Designing a nanobody against a putative pterin-4-alpha-carbinolamine dehydratase

How does a binder hold a mostly helical surface where acidic and basic side chains lie beside small nonpolar patches? Covering the patches is favorable, but burying a charge without a partner costs energy. That is the problem at this site on a putative pterin-4-alpha-carbinolamine dehydratase from Chloroflexota.

The target sequence: MPAELVKLADEEVQAHLKRLPHWEIDNGMLQRRFTLPSFPSTMFFACAVAHVAEVGQHHPDLNISYNNIAVRFVTHTAGGITVKDFEMAQKVDELWNTFD

The starting binder, a nanobody of 125 residues: EVQLVESGGGVVQPGRSLRLSCAASGFTLYLFAMHWVRQAPGKGLEWIGNIVSVFPARYNPSLKSLVTISRDDSTNTLYLQMNSLRAEDTAIYYCAREDPYAEGNIKGVGNLDSWGKGTLVTVSS

Numbering runs sequentially along each chain and follows no antibody scheme. Every edit is to the binder, and each trial is built on and compared with the running best. All structures and effects on binding here are computed, and none is measured in a laboratory.

What is the predicted impact of V52L on binding strength? It increases greatly, and the variant becomes the running best. In CDR2, V52 rests against target R19, while the longer leucine reaches target H16 as well. Better filling of that space probably outweighs the contacts lost elsewhere: binder F55 leaves target F86, and binder P56 and Y101 lose hydrogen bonds to target R19 and E11, respectively.

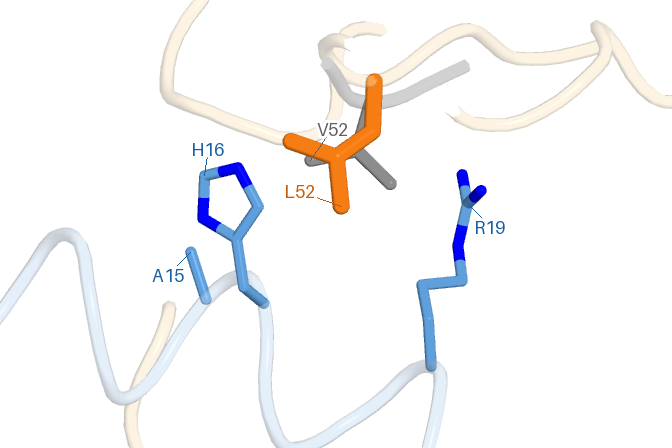
V52L beside target A15, H16 and R19, with the old side chain gray, the new one orange and target residues blue. Dashes in these pictures mark polar contacts in a single prediction; a bond that most other predictions lack is treated as absent in the text.

Would swapping the running best for the S53T variant improve predicted binding? No, it is a large setback. S53 in CDR2 lies against target H16 and hydrogen-bonds to it. Threonine keeps the contact but loses the bond, perhaps because its extra methyl turns the hydroxyl away. Serine stays.

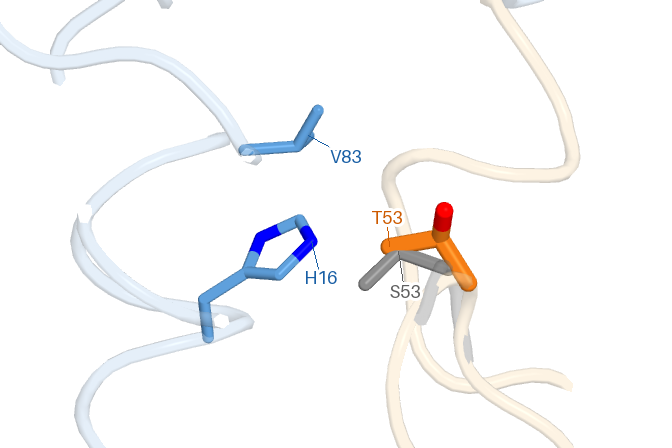
S53T beside target H16 and V83.

Would F55R be a gain or a loss for modelled binding? A large loss. The ring of F55 in CDR2 nestles among target H16, R19, L20 and Q90. The variant cannot be placed reliably, so its contacts are unknown, but trading a nonpolar ring for a positive charge near target R19 is a plausible cause.

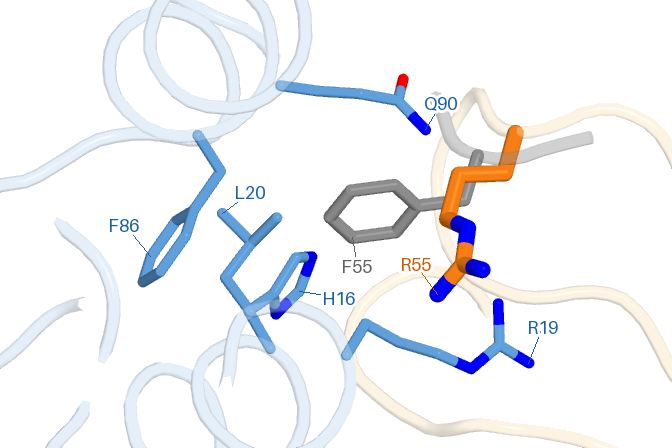
F55R laid onto the earlier design's pose, with target H16, R19, L20, F86 and Q90.

Is the V54Y variant predicted to be a stronger binder than the running best, or a weaker one? A much weaker one. V54 in CDR2 sits against target E87, and with tyrosine there is no trustworthy model of the complex. The ring may simply be too large for the space.

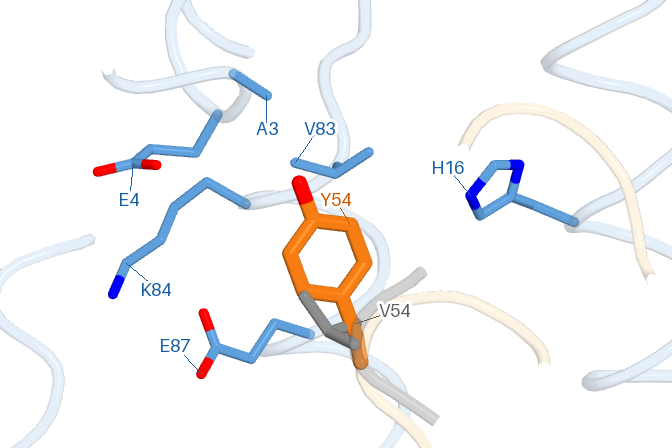
V54Y laid onto the earlier design's pose, with target A3, E4, H16, V83, K84 and E87.

Would the F32Y variant be expected to bind less well than the running best? No, about as well. Either ring at this CDR1 position lies along target E11 and E12. Tyrosine adds a hydrogen bond to E11, and binder R97 gains a salt bridge to the same glutamate. These polar contacts may only repay the cost of displacing water. The edit is not kept.

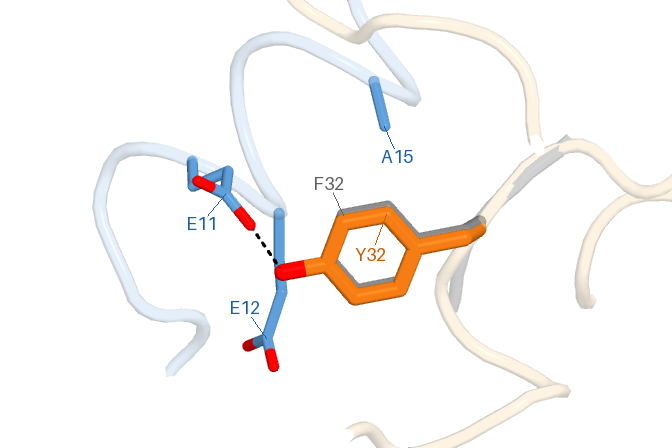
F32Y beside target E11, E12 and A15.

Could R58E+I106Q+G110D cost the binder some of its grip? No, the predicted grip tightens, and all three edits are carried forward. R58 in CDR2 holds a positive charge against target R19, whereas glutamate removes that repulsion and only grazes the arginine. In CDR3, I106 has no lasting contact, but glutamine lies against target K18 and R19, hydrogen-bonding to the K18 backbone and to R19. Binder position 110 makes no steady contact before or after. Since the edits arrive together, none can take the credit alone.

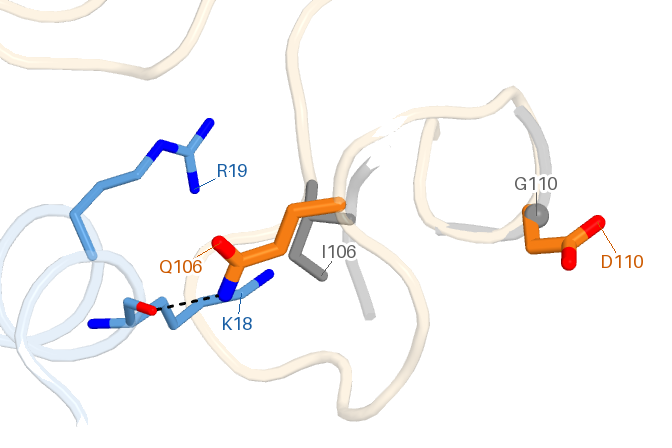
I106Q and G110D, shown with target K18 and R19.

What does Q106W do to computed binding strength? It is essentially unaffected. Tryptophan leans on target R19 but gives up glutamine's hydrogen bonds and its contact with target K18. A broad ring against arginine may compensate, or this position may contribute little. Either way, those bonds look dispensable, though glutamine remains in the running best.

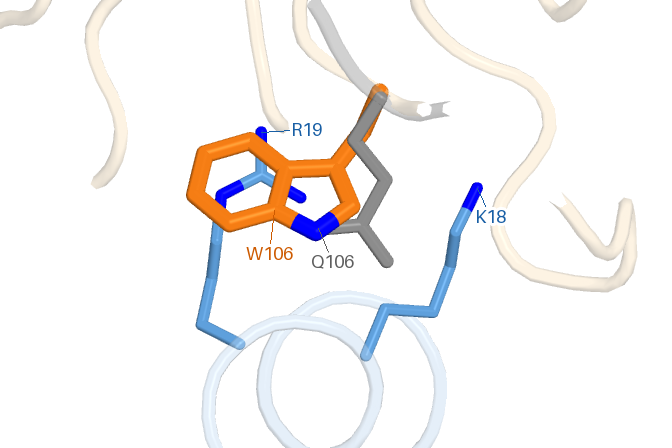
Q106W beside target K18 and R19.

Would moving to the L52S variant improve modelled binding? No, it is a large setback. Leucine touches target H16, while serine makes no consistent contact. Binder S53 also stops resting on H16, and binder Y30 leaves target V83. Together with the valine result, this suggests that position 52 needs enough nonpolar bulk to reach H16.

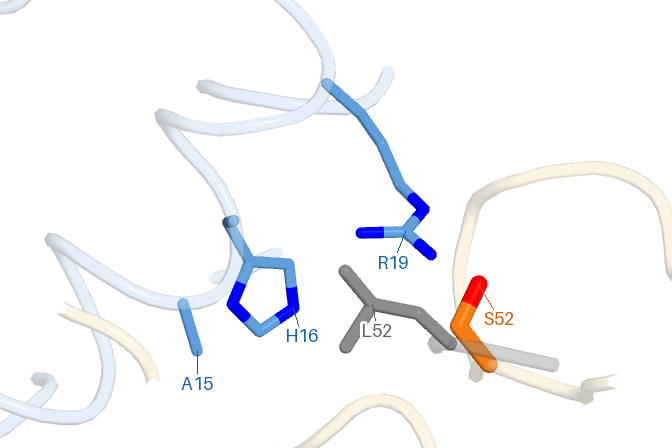
L52S beside target A15, H16 and R19.

Would F32Y, tried on the present running best, be a predicted gain or a loss? Neither one. Tyrosine again keeps the contacts with target E11 and E12 and hydrogen-bonds to E11, while binder Y30 loses touch with target V83. The hydroxyl brings no clear benefit in either background, and phenylalanine stays.

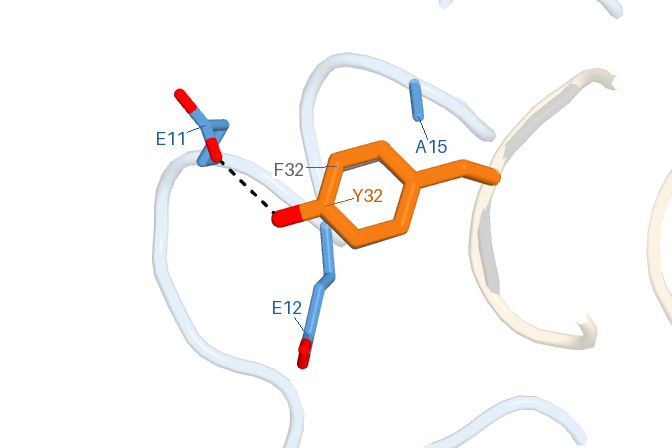
F32Y in this background, beside target E11, E12 and A15.

Which better describes the F55Y variant, a stronger binder than the running best or a weaker one? A weaker one, by prediction. Tyrosine retains the contacts with target H16, R19, L20 and Q90 and even adds a hydrogen bond to the H16 backbone, so the contacts do not explain the decline. Partly burying the hydroxyl may cost more than the bond returns.

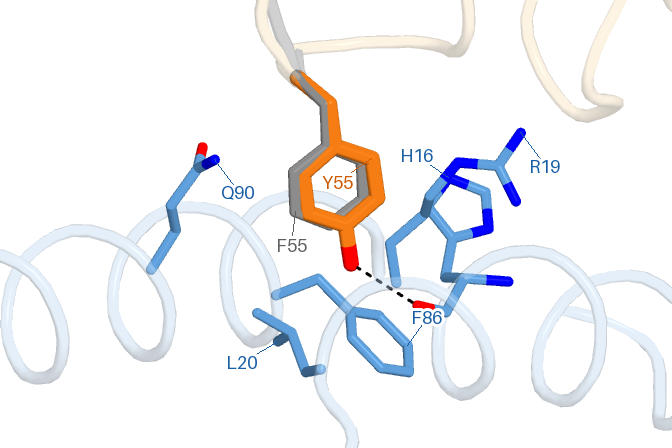
F55Y beside target H16, R19, L20, F86 and Q90.

Would the S53I+F55D+E98D variant bind less well than the running best? Yes, it is predicted to bind far less well, and no dependable bound arrangement emerges. Isoleucine lacks the hydroxyl that bonds to target H16, and aspartate replaces the ring beside target L20 with a charge. In CDR3, E98D shortens the side chain that forms salt bridges with target K18 and R19. Any of these could contribute.

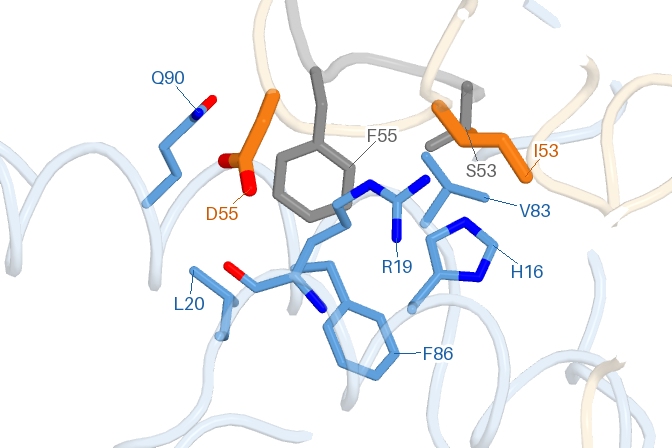
F55D and S53I laid onto the earlier design's pose, with target H16, R19, L20, V83, F86 and Q90.

Could S53A cost the binder some of its hold on the target? Yes, the modelled grip loosens. Alanine still touches target H16 but cannot hydrogen-bond to it, and binder Y30 slips off target V83. Both alanine and threonine lose that bond, which suggests that it matters. Threonine's larger penalty may reflect crowding as well.

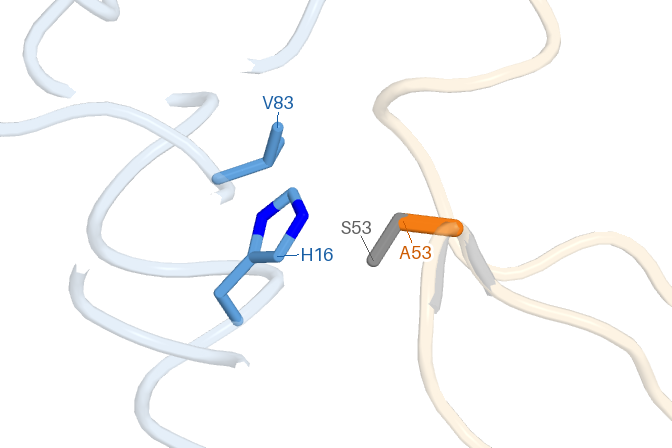
S53A beside target H16 and V83.

How does L31Y affect predicted binding strength? It increases, and the edit joins the running best. L31 in CDR1 contacts target L8, E12 and H16. Tyrosine keeps the first two, exchanges H16 for target V83 and hydrogen-bonds to the backbone of target A3. Binder S53 also gains contact with V83. The longer side chain probably helps by spanning the helices and the target's N-terminal loop.

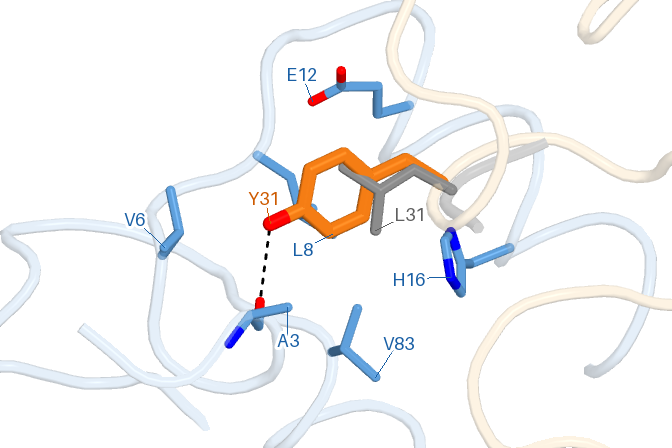
L31Y beside target A3, V6, L8, E12, H16 and V83.

Would replacing the running best with the A33V variant improve computed binding? No, it is a large setback. A33 in CDR1 only brushes target R19, and valine only brushes target A15, but other contacts shift. Binder Y30 moves from target A3 to P2, and binder Y31 picks up target P2 and H16. Binder S53 leaves target V83, and binder E98 loses its salt bridge to target R19. The extra bulk appears to change how the binder sits.

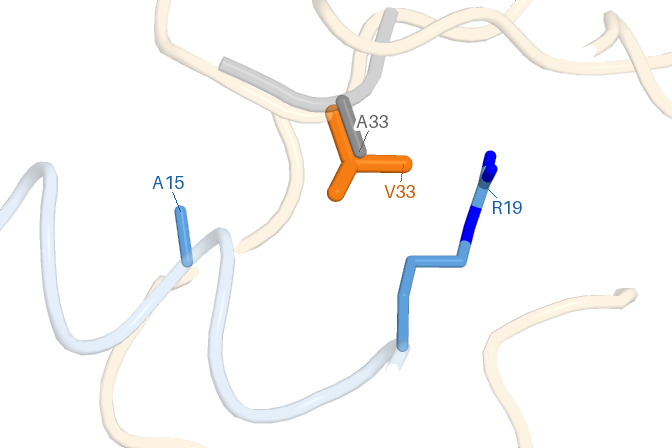
A33V beside target A15 and R19.

Would L52Q+V54K+Q106E be a gain or a loss for predicted binding? A large loss. At position 52, leucine's packing against target H16 and R19 gives way to hydrogen bonds with R19 and the backbone of target A15. Lysine at 54 keeps valine's contacts with target V83 and E87 and adds target E4. Glutamate at 106 loses glutamine's hold on target K18 and R19, despite its complementary charge. Losing the nonpolar fit at 52 is a plausible cause, but the trial does not isolate it.

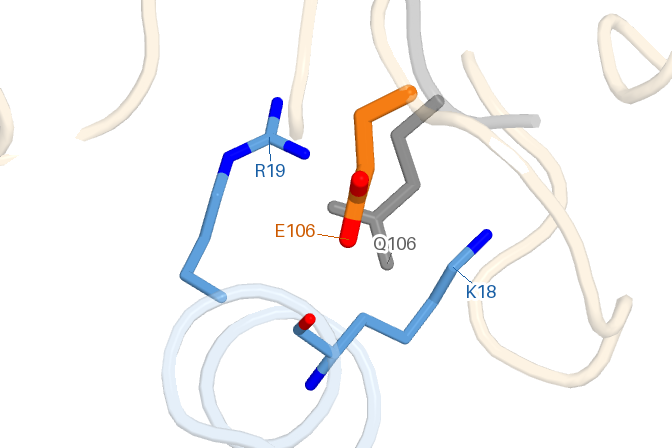
Q106E shown with target K18 and R19.

Is the H35R variant modelled as a stronger binder than the running best, or a weaker one? A weaker one. H35 in CDR1 has marginal contact with target R19, and arginine finds no steady partner on the target. Binder Y30 and Y31 lose their links to target A3, and binder S53 parts from target V83. A long, positive side chain near R19 may disturb the fit indirectly.

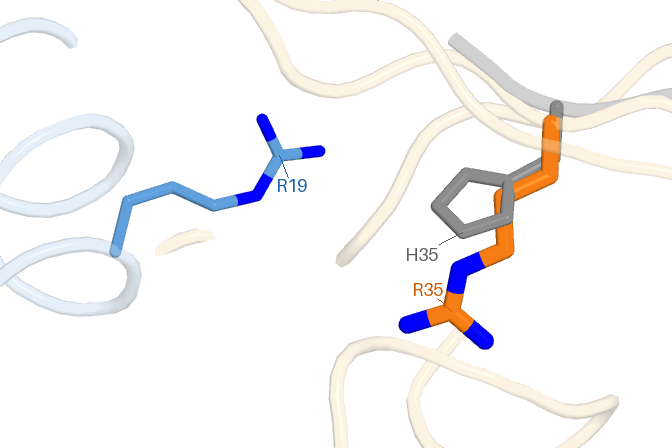
H35R shown with target R19.

Would the Y31V+V54I+P56Y variant be expected to bind less well than the running best? Yes, far less well, and its position on the target is uncertain. Valine cannot make tyrosine's hydrogen bond to target A3. The CDR2 edits add bulk where V54 meets target V83 and E87 and where P56 skims target Q90. Their separate effects cannot be told apart.

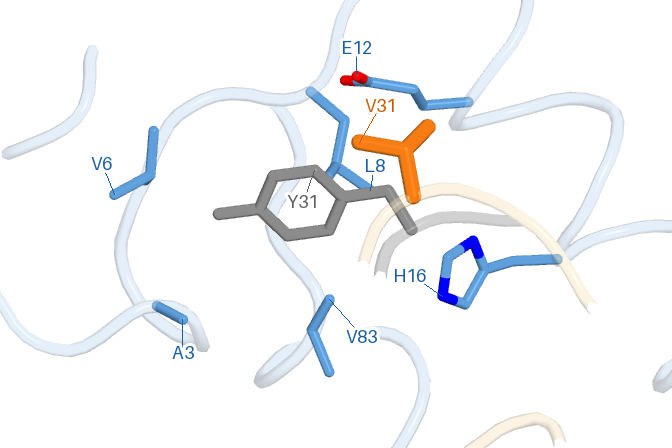
Y31V laid onto the earlier design's pose, with target A3, V6, L8, E12, H16 and V83.

Could F32M+L52Y+N111S cost the binder some of its grip? Yes, the predicted grip loosens greatly. Methionine keeps phenylalanine's contacts with target E11 and E12, and serine in CDR3 gives up only a faint touch on target K18. Tyrosine at 52 keeps leucine's contacts with target H16 and R19, adds target A15 and hydrogen-bonds to A15 and H16, while binder S53 comes away from target V83. The contacts alone do not explain so large a drop. The ring may crowd CDR2, though the other edits could share the blame.

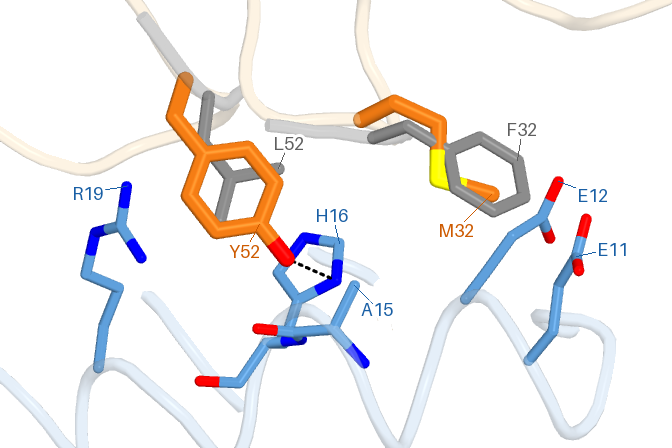
L52Y and F32M beside target E11, E12, A15, H16 and R19.

The best design overall carries L31Y+V52L+R58E+I106Q+G110D. It is predicted to bind far better than the start, and its interface is modelled with confidence.

Its sequence: EVQLVESGGGVVQPGRSLRLSCAASGFTLYYFAMHWVRQAPGKGLEWIGNILSVFPAEYNPSLKSLVTISRDDSTNTLYLQMNSLRAEDTAIYYCAREDPYAEGNQKGVDNLDSWGKGTLVTVSS

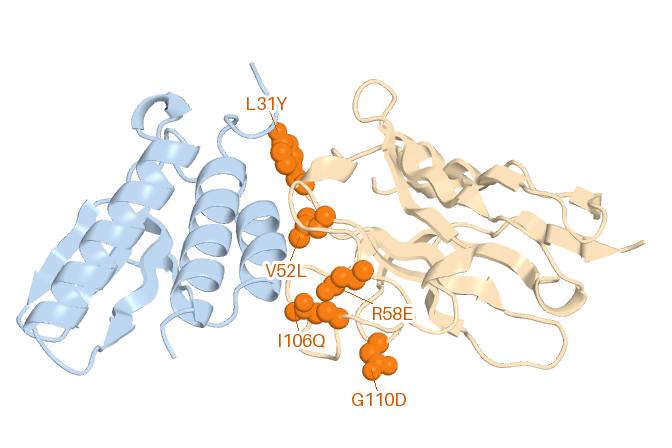
The whole final complex, with the target pale blue, the binder pale orange and the side chains that differ from the start as orange spheres.

What does this target want from a binder? The predictions favor a close CDR2 fit around target H16 and R19: a medium-sized nonpolar leucine at 52, a small hydrogen-bonding serine at 53, a compact valine at 54 and a phenylalanine ring at 55. In CDR1 they favor tyrosine at 31, reaching the target's N-terminal loop, and accept phenylalanine or tyrosine at 32. In CDR3, E98 pairs with target K18 and R19, and residues 99 to 102 follow the same helix, though none is tested alone. Binder position 106 accepts glutamine or tryptophan.

The predictions disfavor extra bulk at binder positions 33 and 53, a large ring at 54, polar replacements at 52 and 55, and arginine near target R19. Added hydrogen bonds are no guarantee of better predicted binding, so avoid trading a snug nonpolar fit for them.